Substitutions in a helical minibinder against a peptidoglycan-recognition protein

The starting design was a 73-residue minibinder with two helices, directed at peptidoglycan-recognition protein SB2-like isoform X1 from Macrosteles quadrilineatus, or possibly one domain of it. All structures and effects on binding described here were predicted computationally, and none was measured.

Target sequence: MPPLTIVPRSDWGALPPQKEIADLPKPVLKVLMTKTRTLPCNNDEECKFHIRKMQAFHMGKGFEDIAYNFIITPDAKVYEGRGWYKVAPTPVERPEFKDAALVIAHIGDYPATDEIYRWQVRSTMAIIDYGILNNIVDFEVRMAEMYPFVCNEGFELEDPNHKFPIVDVTDKPE

Starting binder: MSAKEIKKELKKVEKMLKMANKLIKKLKERIEKLKEKGKDSKDDIWRLFLVMHLRSELEAIREELKKELKEVE

Here is the predicted structure of the unmutated complex.
């Protein structure tokens, strides 16, 4: 079984969840793949900062935590969001996913013709394969790709106009 | 791994491969029916892609286990 490396919450400086998050039932029956539709991040430190800002943005909208179970950067690295065992927000248009899905978000807004999109999809597949082989995810898991979506509280989580603050990390200390 | 443990894992992988192949066949038939009816098949296409990717990983695991078993026996 190929190893899966996940950047843990502590490594990117995640804040603790603001409230308790419901457990995701085992085995996981659904996976939702989405995009953040933000500007990309181009190295480890930029991506950690980007993910921290995303967490703050979601928390400011009233969510308990960053709204995704896992986040995949443009260089296809996997970051721990809510992790394997916690419910994440899902689109109101797909009520069958509510309280039932791992949500995996790809940073950026790459079209399917872009190699970066394909690398991010490969990391999503690696997460799902790992989950199935370790009995976290059901063998017959159903998957969907959806963006943009409006989640269960009426918020659009993606930023199609790149409204997240753009900060040049090379000019500012952490 | 002992030969006994390797044989147990091979049996598990072979079972999963049989399940994957059956599901792939079912999904391909389902996708064709949906297309004939003009219905959305995107979710089933993603499901098919996912299980085909898993099948490739299982095939690689099987080959590694067969190699390992040959070296132990």

The binder's second helix made most of the contacts. Its W46 lay against target M33, V121, M125, M143 and E145, while its F49, L50, H53 and L54 continued across target M125, I128, D129, I132, F139 and M143. From the first helix, M16 and M19 reached target F139. Binder D43 formed a salt bridge with target R94, and binder H53 a hydrogen bond with target D129. Like charges also met, with binder R30 and R47 near target R142 and binder E57 near target D129.

Each trial made substitutions in the parent, meaning the best design up to that point, and was compared with it.

Trial 1. D43N+L58F scored far below the parent. On the second helix, D43 had paired with target R94, whereas L58 only grazed target L133. Asparagine removed the charge needed for that salt bridge, and phenylalanine added bulk at the edge of the site. The variant could not be placed reliably on the target, and either substitution may have been responsible.

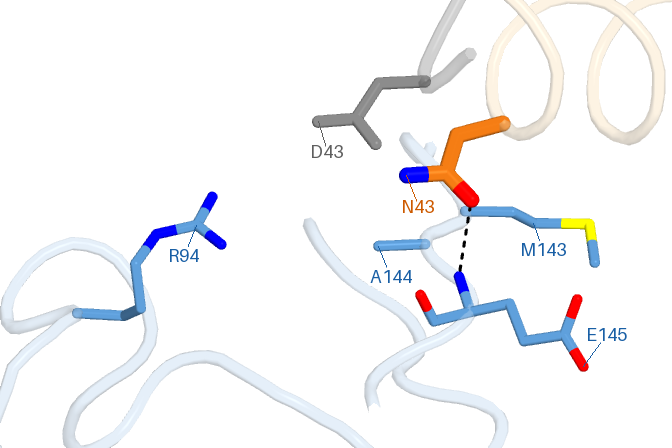
D43N near target R94, M143, A144 and E145, with the old side chain in gray, the new one in orange and target residues in blue. Each close-up shows one of several predicted models, with close polar atoms joined by dashes; a bond that most other predictions lack is treated as absent in the text.

Trial 2. With R47Y, predicted affinity fell. R47, on the second helix, had rested against target R142 despite their shared positive charge. Tyrosine kept that contact, removed the like charge and also touched target E140. These contacts did not explain the decline, though arginine may have been better suited to the neighbourhood of the acidic E140.

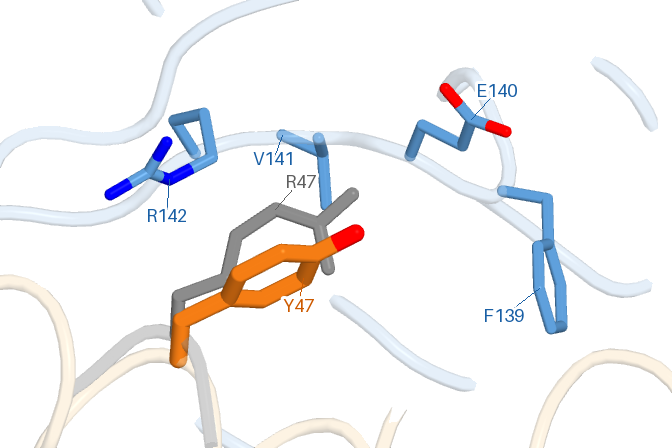
R47Y beside target F139, E140, V141 and R142.

Trial 3. R47Y+F49L was far inferior to the parent by the score. Y47 now lay against target V141 and R142, and the smaller L49 scarcely reached target M125, which phenylalanine had covered. Since R47Y alone cost less, the lost contact between aromatic ring and methionine probably deepened the decline.

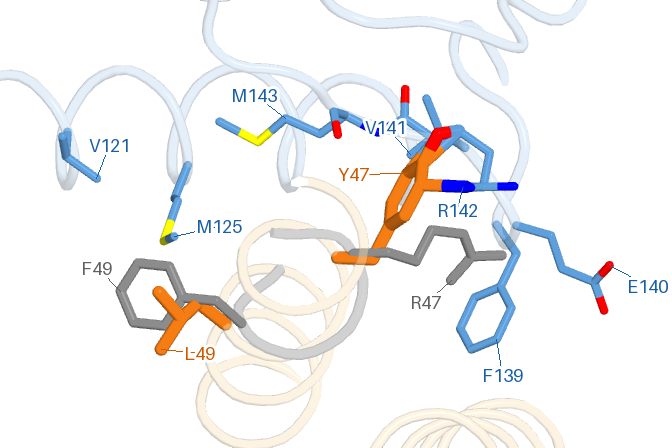
R47Y+F49L with target V121, M125, F139, E140, V141, R142 and M143.

Trial 4. D43H was expected to reduce affinity greatly. Histidine is bulkier than aspartate and lacks the negative charge that had engaged target R94, and no dependable binding arrangement emerged. Made alone, this substitution suggested that an acid mattered at position 43, consistent with trial 1.

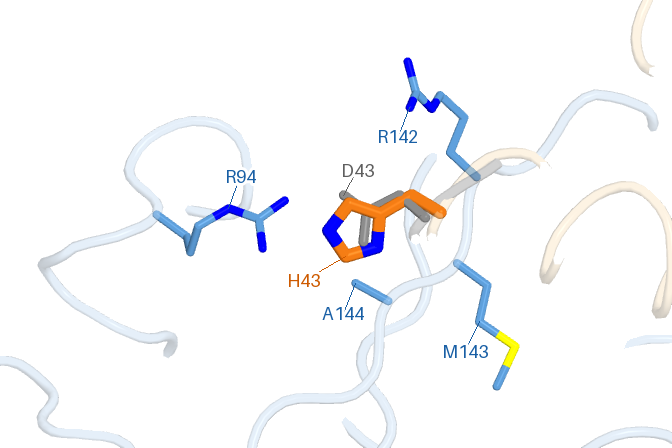
D43H near target R94, R142, M143 and A144.

Trial 5. Predicted affinity fell sharply with M19L+L58M. M19 had leaned on target F139 from the first helix, and L58 had brushed target L133 from the second. Both replacements stayed hydrophobic but changed shape and reach, and the binder's placement became uncertain. Their effects could not be separated.

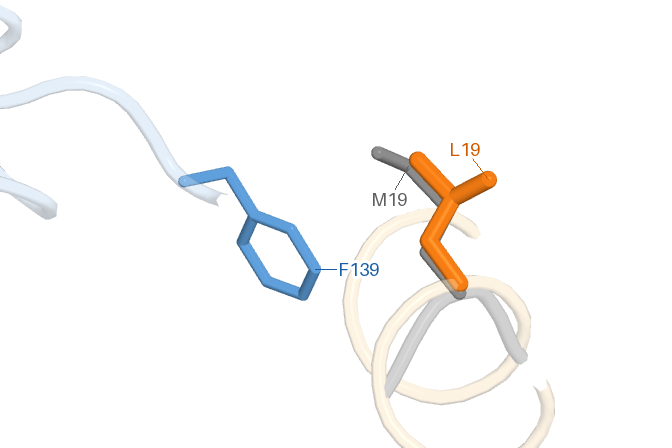
M19L beside target F139, with the variant superimposed on the parent's pose.

Trial 6. R47V scored well below the parent, by a large margin. Valine is short, branched close to the backbone and less favourable in a helix than arginine. It may have been unable to maintain the contact with target R142, although the modelled complex was too uncertain to show this.

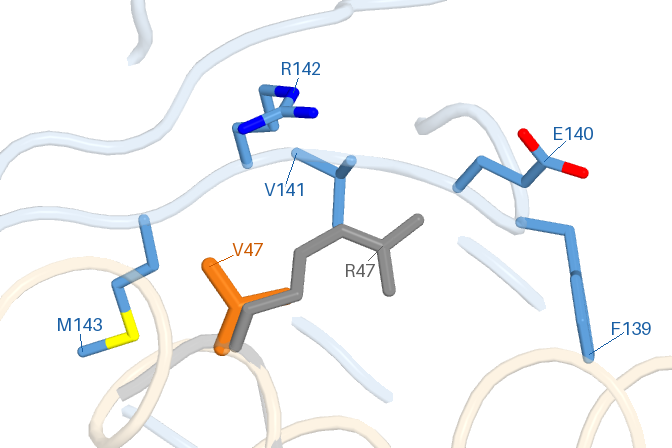
R47V near target F139, E140, V141, R142 and M143, with the variant superimposed on the parent's pose.

Trial 7. The pair M19F+R30H was expected to reduce affinity severely. Both lay on the first helix, where phenylalanine replaced a flexible side chain touching target F139 and histidine largely removed a positive charge near target R142. Aromatic contact and reduced repulsion were chemically plausible, but no convincing complex resulted, and the cause remained unresolved.

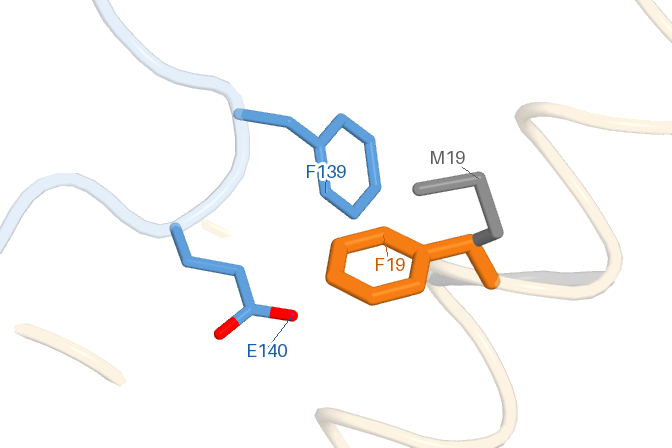
M19F beside target F139 and E140, with the variant superimposed on the parent's pose.

Trial 8. By the score, A20Y+L58K was much inferior to the parent. A20, on the first helix, had made only glancing contact with target F139, as had L58 with target L133. A large ring at the former may have crowded the interface, or a charge at the latter may have suited its nonpolar neighbour poorly. With the binder's position unsettled, neither idea could be checked.

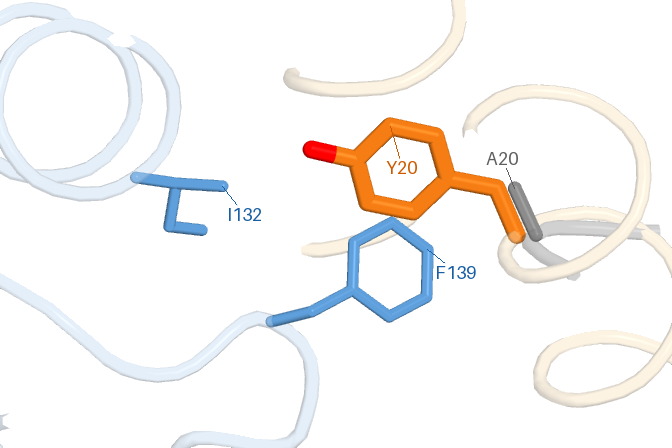
A20Y near target I132 and F139, with the variant superimposed on the parent's pose.

Trial 9. L50K+L54Y brought a steep fall in predicted affinity. These leucines sat in the middle of the binding face, L50 against target M125, I128 and M143, and L54 against target D129, I132 and F139. The variant found no reliable placement. Burying a lysine among nonpolar side chains is usually costly, and tyrosine may have been too large, but neither was tested alone.

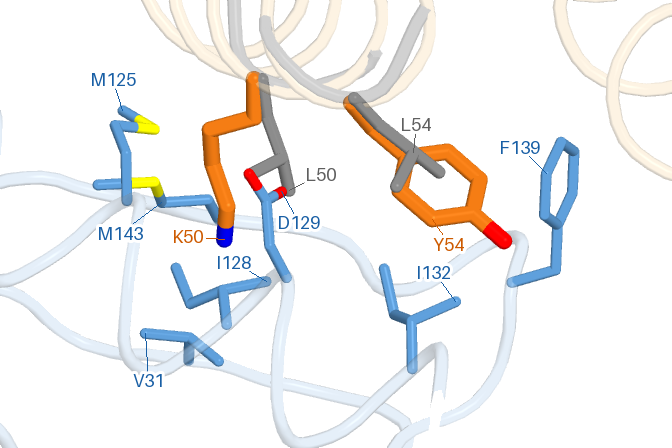
L50K+L54Y among target V31, M125, I128, D129, I132, F139 and M143, with the variant superimposed on the parent's pose.

Trial 10. R47N+L58S also scored far below the parent. Short polar side chains replaced the arginine lying along target R142 and the leucine skirting target L133, leaving the binding mode in doubt. The result agreed with the earlier losses at position 47, although L58S may have contributed.

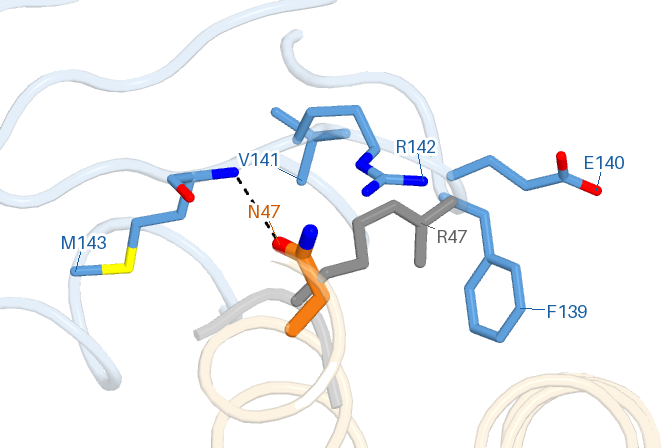
R47N near target F139, E140, V141, R142 and M143.

Trial 11. For K12L+E57A, predicted affinity fell a long way. K12, on the first helix, had been at the fringe of target L133, and E57, on the second, close to the similarly charged target D129. Alanine removed that apparent repulsion, yet the variant could not be docked with any certainty. The parent's contacts offered no clear explanation.

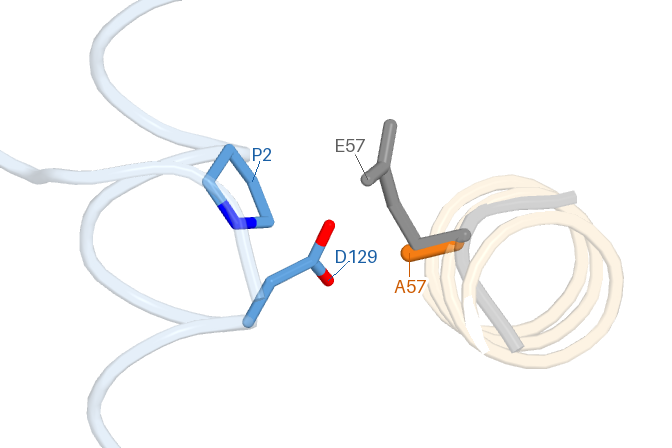
E57A near target P2 and D129, with the variant superimposed on the parent's pose.

Trial 12. With M19R+D43E, predicted affinity rose. R19 preserved methionine's contact with target F139 and added a salt bridge to target E140, as suits a long nonpolar stem ending in a positive charge. E43 remained acidic but only lightly touched target R94 and M143, in place of the earlier salt bridge. The new ion pair at position 19 was the likelier source of the gain, though it was not isolated. Both substitutions were carried forward.

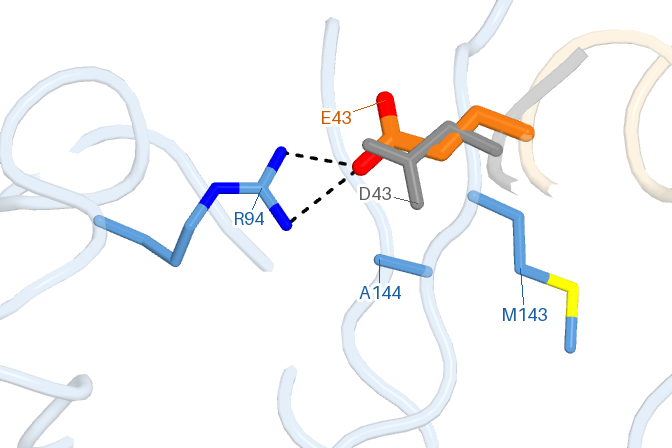
D43E near target R94, M143 and A144.

Trial 13. E43D+I61V was inferior to the new parent by the score. The restored aspartate made only faint contacts with target R94, M143 and A144, much as glutamate had with the first two. Further along the second helix, I61 had rested on target M1, and the shorter valine lost steady contact with the target. That loss could account for the result, but an effect of E43D could not be excluded.

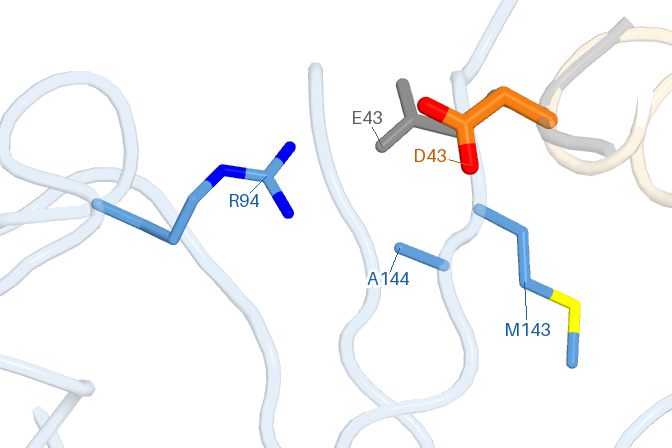
E43D near target R94, M143 and A144.

Trial 14. E57T was expected to enhance affinity. Glutamate had touched target P2 while holding its negative charge near target D129. Threonine instead formed a hydrogen bond with D129 and lay against target M1. Elsewhere, binder L23 gained contact with target E140, and binder E64 a hydrogen bond to the backbone of target M1. Exchanging a repulsion for a hydrogen bond probably helped the helix settle. The alanine of trial 11 had offered no such bond, though it came with K12L in an earlier parent. E57T was retained.

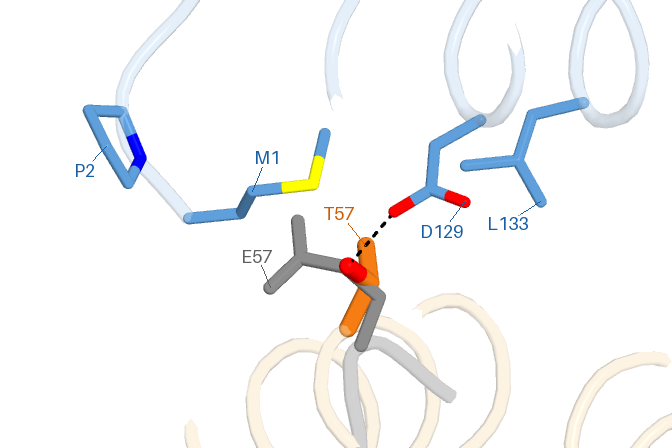
E57T among target M1, P2, D129 and L133.

Trial 15. R47H left predicted affinity essentially unchanged. In this parent, R47 formed a salt bridge with target E140 as well as lying against target R142. Histidine kept the R142 contact while shedding both the bridge and the like charge. Binder D44 gained a salt bridge with target R142 and binder L50 a contact with target V141, whereas binder L23 lost touch with target E140. The gains and losses appeared to cancel, and the parent was kept.

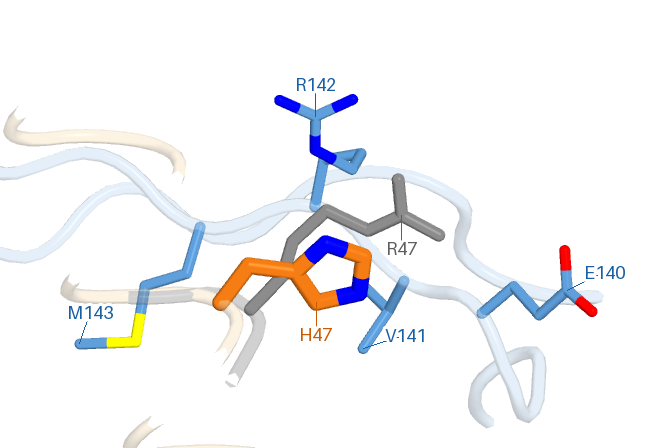
R47H beside target E140, V141, R142 and M143.

Trial 16. R19W scored far below the parent. Tryptophan contacted both target F139 and E140 but could not form the salt bridge. Binder L23 lost its contacts with those two residues, and binder E64 its hydrogen bond to target M1. The charge of R19 therefore seemed important, and the bulky ring may also have shifted the binder.

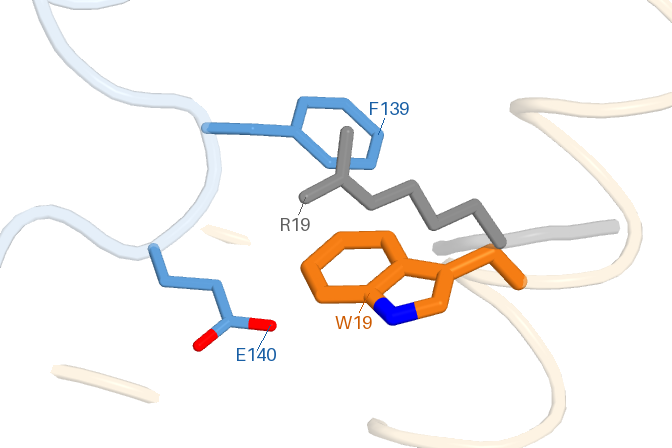
R19W beside target F139 and E140.

The best design overall was that of trial 14, carrying M19R+D43E+E57T. It scored far above the starting design, and its interface was predicted with confidence. In this complex, binder E43 did form a salt bridge with target R94.

Final binder: MSAKEIKKELKKVEKMLKRANKLIKKLKERIEKLKEKGKDSKEDIWRLFLVMHLRSTLEAIREELKKELKEVE

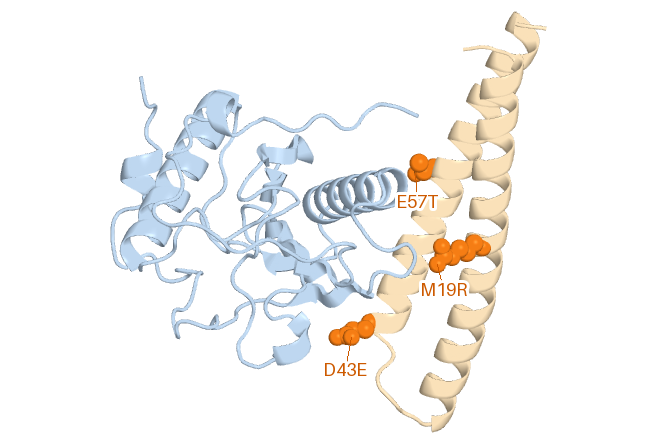
The final complex, with the target in pale blue, the binder in pale orange and side chains differing from the start as orange spheres.

The predictions favoured a nonpolar centre bordered by matched polar groups. Binder W46, L50 and L54 covered the target surface around M125, I128, I132 and M143, and binder M16 and L23 met target F139, although of these only L50 and L54 were varied, and then together. Phenylalanine appeared preferable to leucine at 49, despite not being among the final design's main contacts. Around this centre, the favoured side chains were arginine at 19 for target F139 and E140, an acid at 43 for target R94, and threonine at 57, joining binder H53 in hydrogen bonding to target D129. Binder I61 and E64 engaged target M1. Position 47 accepted arginine or, in the final background, histidine.

The predictions disfavoured tryptophan at 19, loss of the acid at 43, and tyrosine or valine at 47. Charge or extra bulk at the central leucines, shortening I61 and replacing L58 also accompanied losses, but only in paired substitutions, so those cautions were less certain.